The target is a DUF1642 domain-containing protein from Enterobacterales.

Target sequence: MIDKENIVDGIIITHEDNPNKKLIFNFYSWVEVLKAIIVKYANKSESEAEYLVLNHPAVYGYKNSYMSVALLGHESEYDWAMLMAYGHEYWEKGVPAYEPEGFDEWLEQYKKEHNLARFIFE

Starting nanobody, numbered sequentially along the chain: QVQLQESGGGLVEAGGSLRLSCLGSGLIFSDTVMGWFRQAPGKEREFVASISMNGARTNYADSVKGRFTISRDNAKNTVYLQMSSLKPEDTAVYYCAGLDVYLELVWGQGTQVTVSS

This is the structural model for those sequences.
Amino acid sequence: MIDKENIVDGIIITHEDNPNKKLIFNFYSWVEVLKAIIVKYANKSESEAEYLVLNHPAVYGYKNSYMSVALLGHESEYDWAMLMAYGHEYWEKGVPAYEPEGFDEWLEQYKKEHNLARFIFE
Amino acid sequence: QVQLQESGGGLVEAGGSLRLSCLGSGLIFSDTVMGWFRQAPGKEREFVASISMNGARTNYADSVKGRFTISRDNAKNTVYLQMSSLKPEDTAVYYCAGLDVYLELVWGQGTQVTVSS
């Protein structure tokens, strides 16, 4: 299980083949966004959402690399949150495959109000 | 273990089309984010396209938007890249990639695409 002290923003990941190419992985912000989505859209308590996120392999056993985080940054946090809350193939279980109406606006406001960072690619 | 094998590369004239396939094996394919990357000679590997677990969300590098289409068939453990309006600058080795449950990329061996003028 991951130590919460290691869930931090500002993780600098350098491209293995190009030392001038870096990205900033904001892991804490990503975890907090996932918890918020599970609370709002999977109707769980904050403690239940934290349990589901922290006990998922993508969090407790993550292995960061430039290319893996770059690909993750192109994906929707909604998809990962629903996977963590409902499990494999959640869209086959009656959970919407697409973000609900108003999701993007809500998430942008949530990030702003809680000072949560985006992934940064340099 | 997820293992990935690309096919469909080759030589094509500018303006032509190719369809790349990537066959995956492994128990987590349907909860794996899939993507395509490419590497031209002397350059680093760059993002081309990605597709979400259920196929509902796709993303493309600006250089290929409108010309390339990523799709997936989870029943066949396969992801595709349909390439149209090919240009010489698209010449590269194309790699299929998938994010495993630990957010580590699993790579295929690559397939060569060569676009002649």

All structures and binding outcomes here are computed predictions, not laboratory measurements.

Q: Trial 1 makes N59→D in the binder's CDR2, where N59 lies against target H74 and hydrogen-bonds to its backbone. Does predicted binding exceed, match or fall short of the starting design's?

A: It exceeds it, and this variant becomes the baseline. D59 also touches and hydrogen-bonds to H74, while binder F37 gains contact with target L71. A carboxylate may be a better partner for the histidine than a neutral amide.

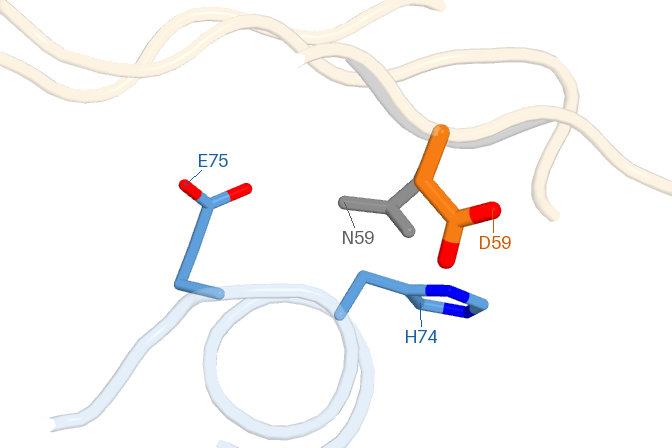
N59→D near target H74 and E75, with the old side chain gray, the new one orange and target residues blue. The close-ups each come from a single predicted structure, whose polar contacts are dashed; the text counts only contacts that most of the models share.

Q: Trial 2 makes Y102→N in CDR3, where the tyrosine rests on target P57. Is this a predicted gain in affinity?

A: No, predicted affinity drops, and Y102 stays. N102 still reaches P57, but a small amide probably covers the proline less well than an aromatic ring does.

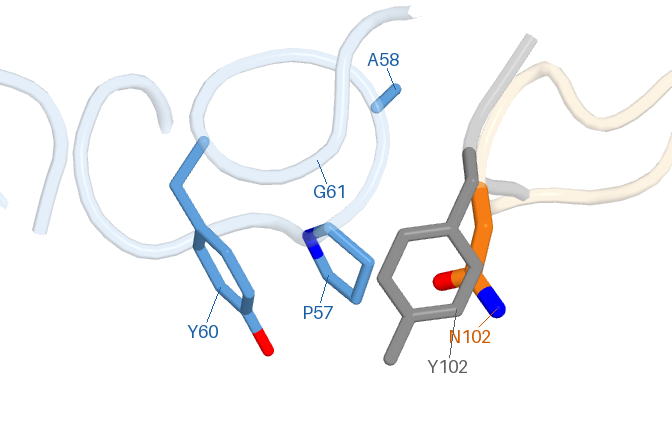
Y102→N with target P57, A58, Y60 and G61.

Q: Trial 3 makes S52→Y in CDR2, where the serine only grazes target E75 and D79. Keep or toss, on predicted binding?

A: Toss; predicted binding worsens sharply. Y52 touches target E75, S76 and D79 and hydrogen-bonds to the S76 backbone. Despite the added contact, the ring may crowd this acidic patch and shield its carboxylates from water.

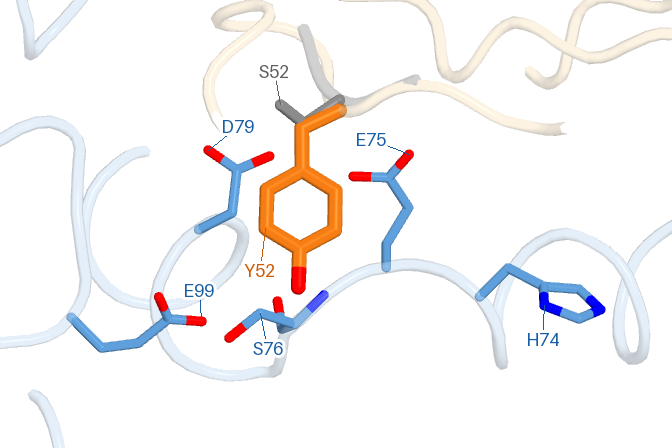
S52→Y with target E75, S76 and D79.

Q: Trial 4 makes R57→W + D59→S in CDR2. R57 touches target S76 and forms a salt bridge with E99, while D59 hydrogen-bonds to target H74. How does modelled binding compare with the baseline's?

A: It is about the same, so the baseline stands. W57 lies along target E75, S76 and E99 and hydrogen-bonds to the H74 backbone, and S59 preserves a bond to H74. The broad indole may make up for the lost salt bridge, though the two mutations could also offset each other.

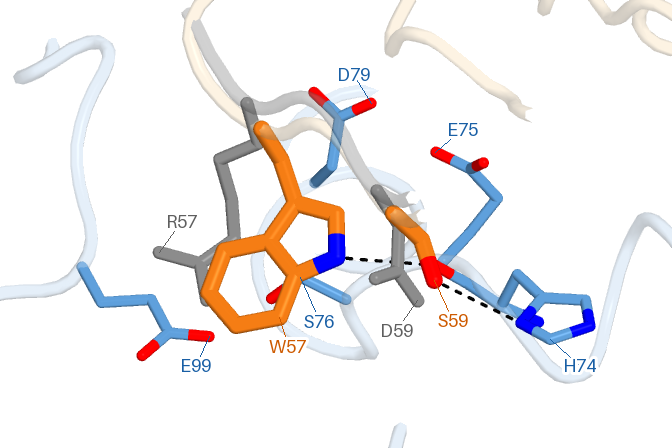
R57→W + D59→S with target H74, E75, S76 and E99.

Q: Trial 5 makes S30→P + S50→N. In CDR1, S30 hydrogen-bonds to target E89 and touches W91; in CDR2, S50 hydrogen-bonds to target E75. Is affinity predicted to rise?

A: No, it is predicted to fall, and both serines stay. P30 touches target H88 but has no hydroxyl to offer E89. N50 bonds to target H74 instead of E75, while binder F47 and D59 lose their hold on that histidine. Either disruption could account for the decline.

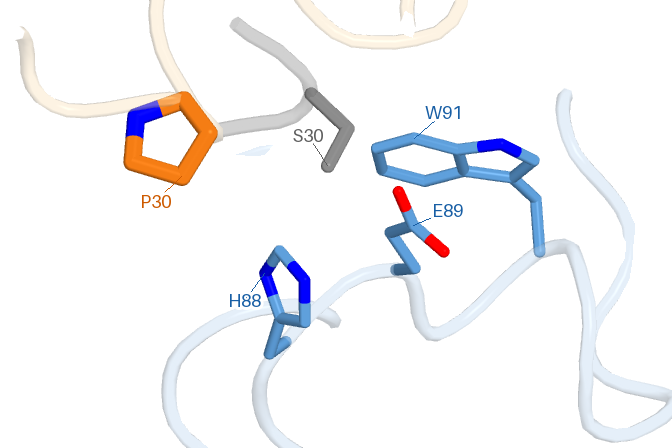
S30→P with target H88, E89 and W91.

Q: Trial 6 makes D100→V + E104→D in CDR3. D100 just brushes target W80, and E104 forms a salt bridge with target K63. Going by the prediction, keep or toss?

A: Toss; computed binding weakens. V100 finds no lasting partner, and D104 retains the salt bridge. Between them, binder V101 loses its backbone hydrogen bond to target A58, suggesting that one or both mutations shift the loop.

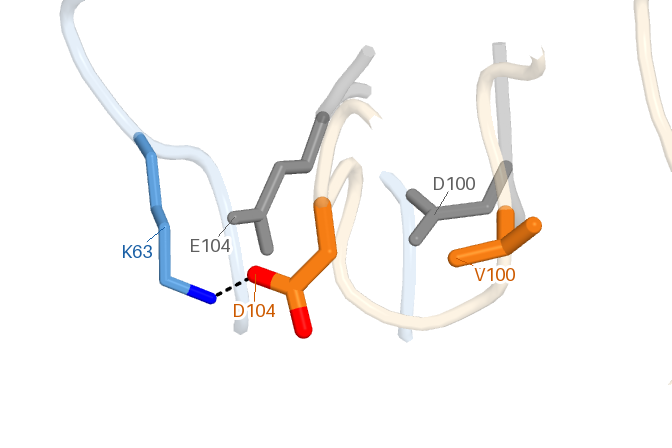
D100→V + E104→D with target K63.

Q: Trial 7 makes R57→Y + Y102→N. R57 contacts target S76 and pairs with E99, and Y102 sits against target P57. Is the variant expected to retain, exceed or fall short of the baseline's binding?

A: It roughly retains it in the prediction, and the baseline is unchanged. Y57 keeps the S76 contact without the salt bridge, and N102 still meets P57. Since Y102→N alone is unfavorable, Y57 may be compensating, although its contacts do not show how.

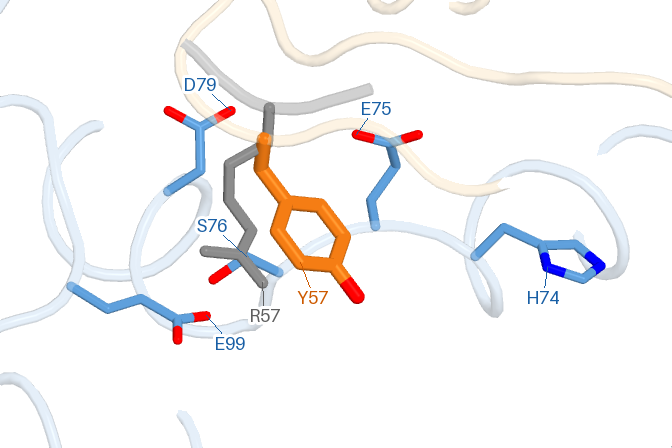
R57→Y with target S76, E99 and their neighbors.

Q: Trial 8 makes V101→I + L105→I in CDR3. V101 shares a backbone hydrogen bond with target A58, and L105 lies against target M67 and S68. Does the pair raise predicted affinity?

A: Yes, predicted affinity improves, and both mutations join the baseline. I101 keeps the backbone bond and reaches target P57, while I105 keeps the leucine's partners. An extra carbon at 101 may fill space, and branching near the backbone at 105 may steady the loop, but their contributions cannot be separated.

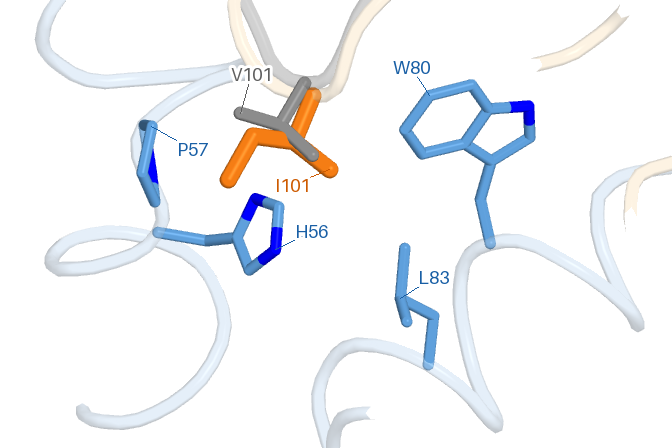
V101→I with target H56, P57, W80 and L83.

Q: Trial 9 makes G35→F + S52→N. G35, at the end of CDR1, has no persistent target contact, and S52 only skims target E75 and D79. Keep or toss, as far as modelled binding goes?

A: Keep; modelled binding improves, giving a new baseline. F35 settles against target L71 and H74, and N52 hydrogen-bonds to target D79. Binder I105 also gains contact with L71, while V33 loses it. The phenyl ring plausibly fills a gap left by glycine, and the compact amide seems to fit where tyrosine does not. Either or both may be responsible.

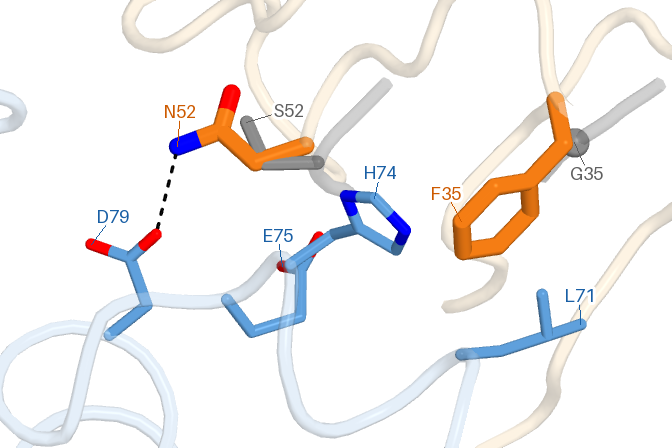
G35→F + S52→N with target L71, H74, E75 and D79.

Q: Trial 10 makes L99→N in CDR3, where the leucine nestles against target S68 and L71. Where does predicted binding stand relative to the baseline?

A: It falls far short, so L99 stays. N99 hardly reaches L71, and binder F37 and I105 lose contact with target L71 and S68, respectively. The leucine probably holds together a nonpolar cluster, where an amide would give up water for little return.

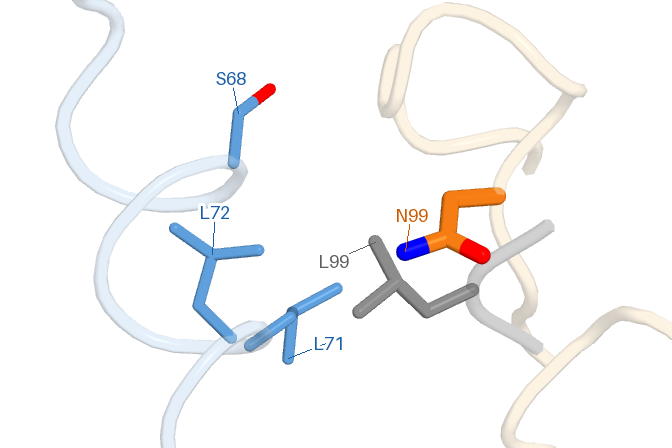
L99→N with target S68, L71 and L72.

Q: Trial 11 makes S30→P + D31→V in CDR1. S30 hydrogen-bonds to target E89 and touches W91, and D31 hydrogen-bonds to target H88. Is a gain in affinity expected?

A: No, predicted affinity declines, and the pair is dropped. Neither new residue stays in contact with the target, and binder M53 loses target W80. Removing both polar side chains likely frees this edge of the interface.

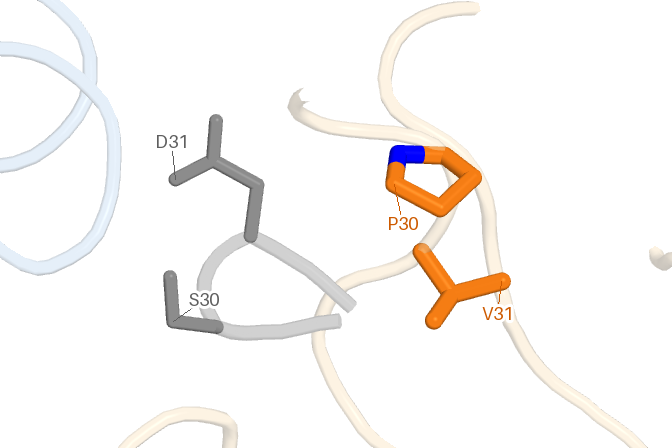
S30→P + D31→V, with the old binder laid onto the new pose and no target residue near enough to draw.

Q: Trial 12 makes R57→S + I105→P. R57 meets target S76 and E99, and I105 touches target M67, S68 and L71. Does predicted binding say keep or toss?

A: Toss; it is predicted to worsen. S57 makes no sustained contact, unlike the aromatics tried there. P105 keeps the isoleucine's partners, but binder E104 loses its salt bridge to target K63, and L99 loses target S68. Lost reach at 57, a proline distorting CDR3, or both could be the cause.

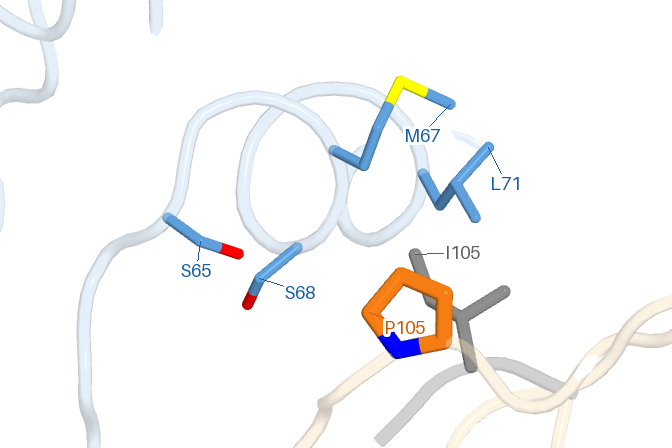
I105→P with target S65, M67, S68 and L71.

Q: Trial 13 makes I101→Y + L103→I in CDR3. I101 bonds to the backbone of target A58 and, in this baseline, touches L83. L103 lies among target A58, L72 and W80, with its backbone hydrogen-bonded to S68. Does computed binding match, beat or trail the baseline's?

A: It trails by a wide margin, and neither mutation is kept. Y101 hydrogen-bonds to target H56 and touches P57, L83 and H88, but the A58 bond disappears. I103 keeps its nonpolar neighbors and loses the S68 bond. The larger ring or the altered branching may pull the backbone out of register.

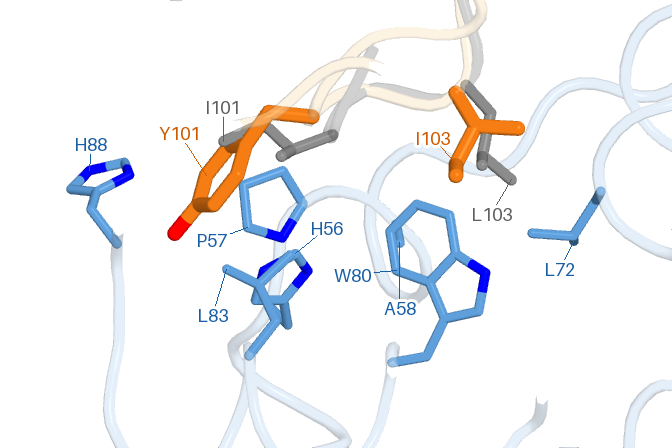
I101→Y + L103→I with target H56, P57, A58, L72, W80, L83 and H88.

Q: Trial 14 makes D31→Y in CDR1, where the aspartate touches and hydrogen-bonds to target H88. Is this predicted to strengthen binding?

A: No, predicted affinity falls steeply, and D31 stays. Y31 makes no lasting target contact, and binder S30 slips away from target W91. The short carboxylate appears to tether the loop to H88 in a way the bulky ring cannot.

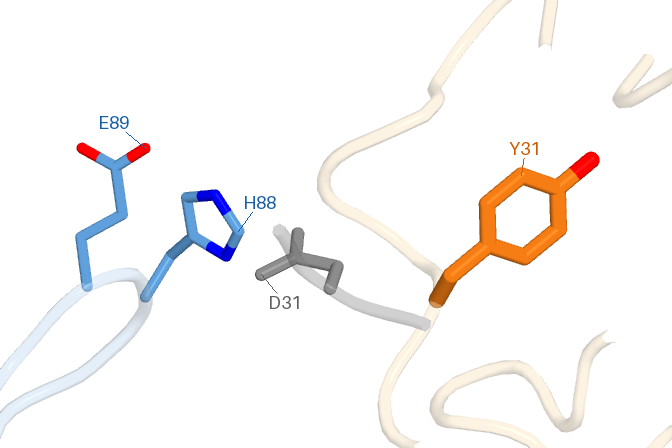
D31→Y with target H88 and E89.

Q: Trial 15 makes I28→T + S30→G in CDR1. I28 lightly brushes target H88, while S30 bonds to target E89 and contacts W91. Keep or toss, for expected binding?

A: Toss; binding is expected to weaken. T28 remains at the fringe of H88, and G30 only grazes E89 and W91. Losing the serine's hydrogen bond is a plausible cause, as with proline at this position, though an effect of T28 cannot be excluded.

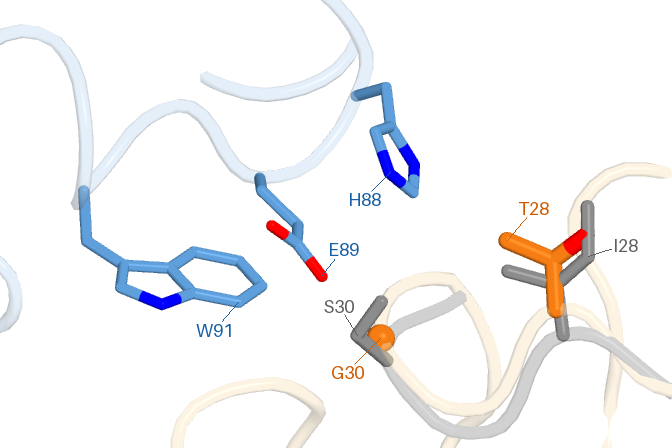
I28→T + S30→G with target H88, E89 and W91.

Q: Trial 16 makes D31→T + A56→N. D31 hydrogen-bonds to target H88, and A56 in CDR2 rests against target A97 and Y98. Does the variant exceed, retain or fall short of the baseline's predicted binding?

A: It falls short in the prediction, so the baseline stands. T31 touches H88 without a hydrogen bond, while N56 bonds to the A97 backbone and still meets Y98. The missing H88 bond fits the other results at position 31, but N56 may also contribute.

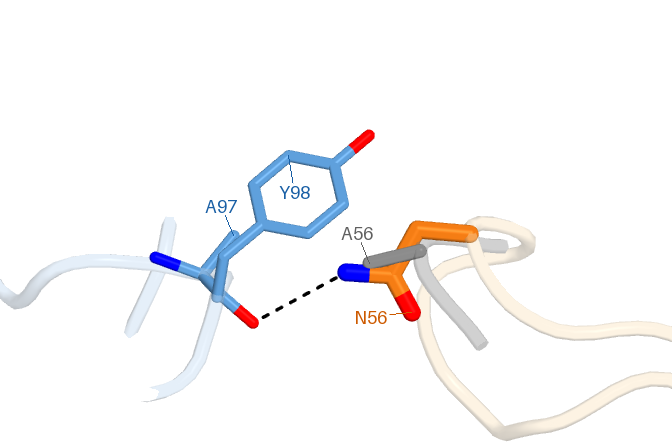
A56→N with target A97 and Y98.

The best design comes from trial 9 and carries G35→F + S52→N + N59→D + V101→I + L105→I. It is predicted to bind far better than the start, with a confidently modelled interface.

Final sequence: QVQLQESGGGLVEAGGSLRLSCLGSGLIFSDTVMFWFRQAPGKEREFVASINMNGARTDYADSVKGRFTISRDNAKNTVYLQMSSLKPEDTAVYYCAGLDIYLEIVWGQGTQVTVSS

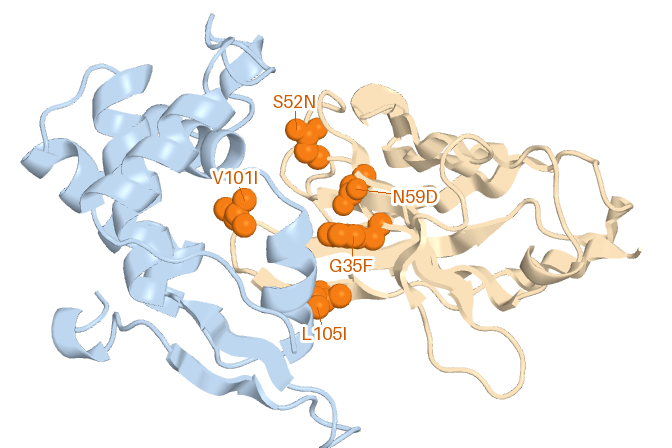
The whole final complex, with the target pale blue, the binder pale orange and side chains that differ from the start as orange spheres.

The predictions favor a nonpolar center, with binder F35, F37, L99 and I105 gathered around target L71, and binder L103 and M53 against target W80. Leucine at 99 looks especially important. CDR3 seems best served by aliphatic side chains at 101 and 103 that preserve its backbone bonds to target A58 and S68, with an aromatic at 102 over target P57 and an acid at 104 for target K63.

Around that center, the predictions favor compact polar side chains: binder S30 for target E89, D31 for H88, N52 for D79 and D59 for H74. Position 57 appears more tolerant, accepting arginine or, in paired mutations, an aromatic. Avoid tyrosine at 31 or 52, asparagine at 99, and changes that give up the CDR1 hydrogen bonds or the CDR3 backbone bonds, even when they add contact elsewhere.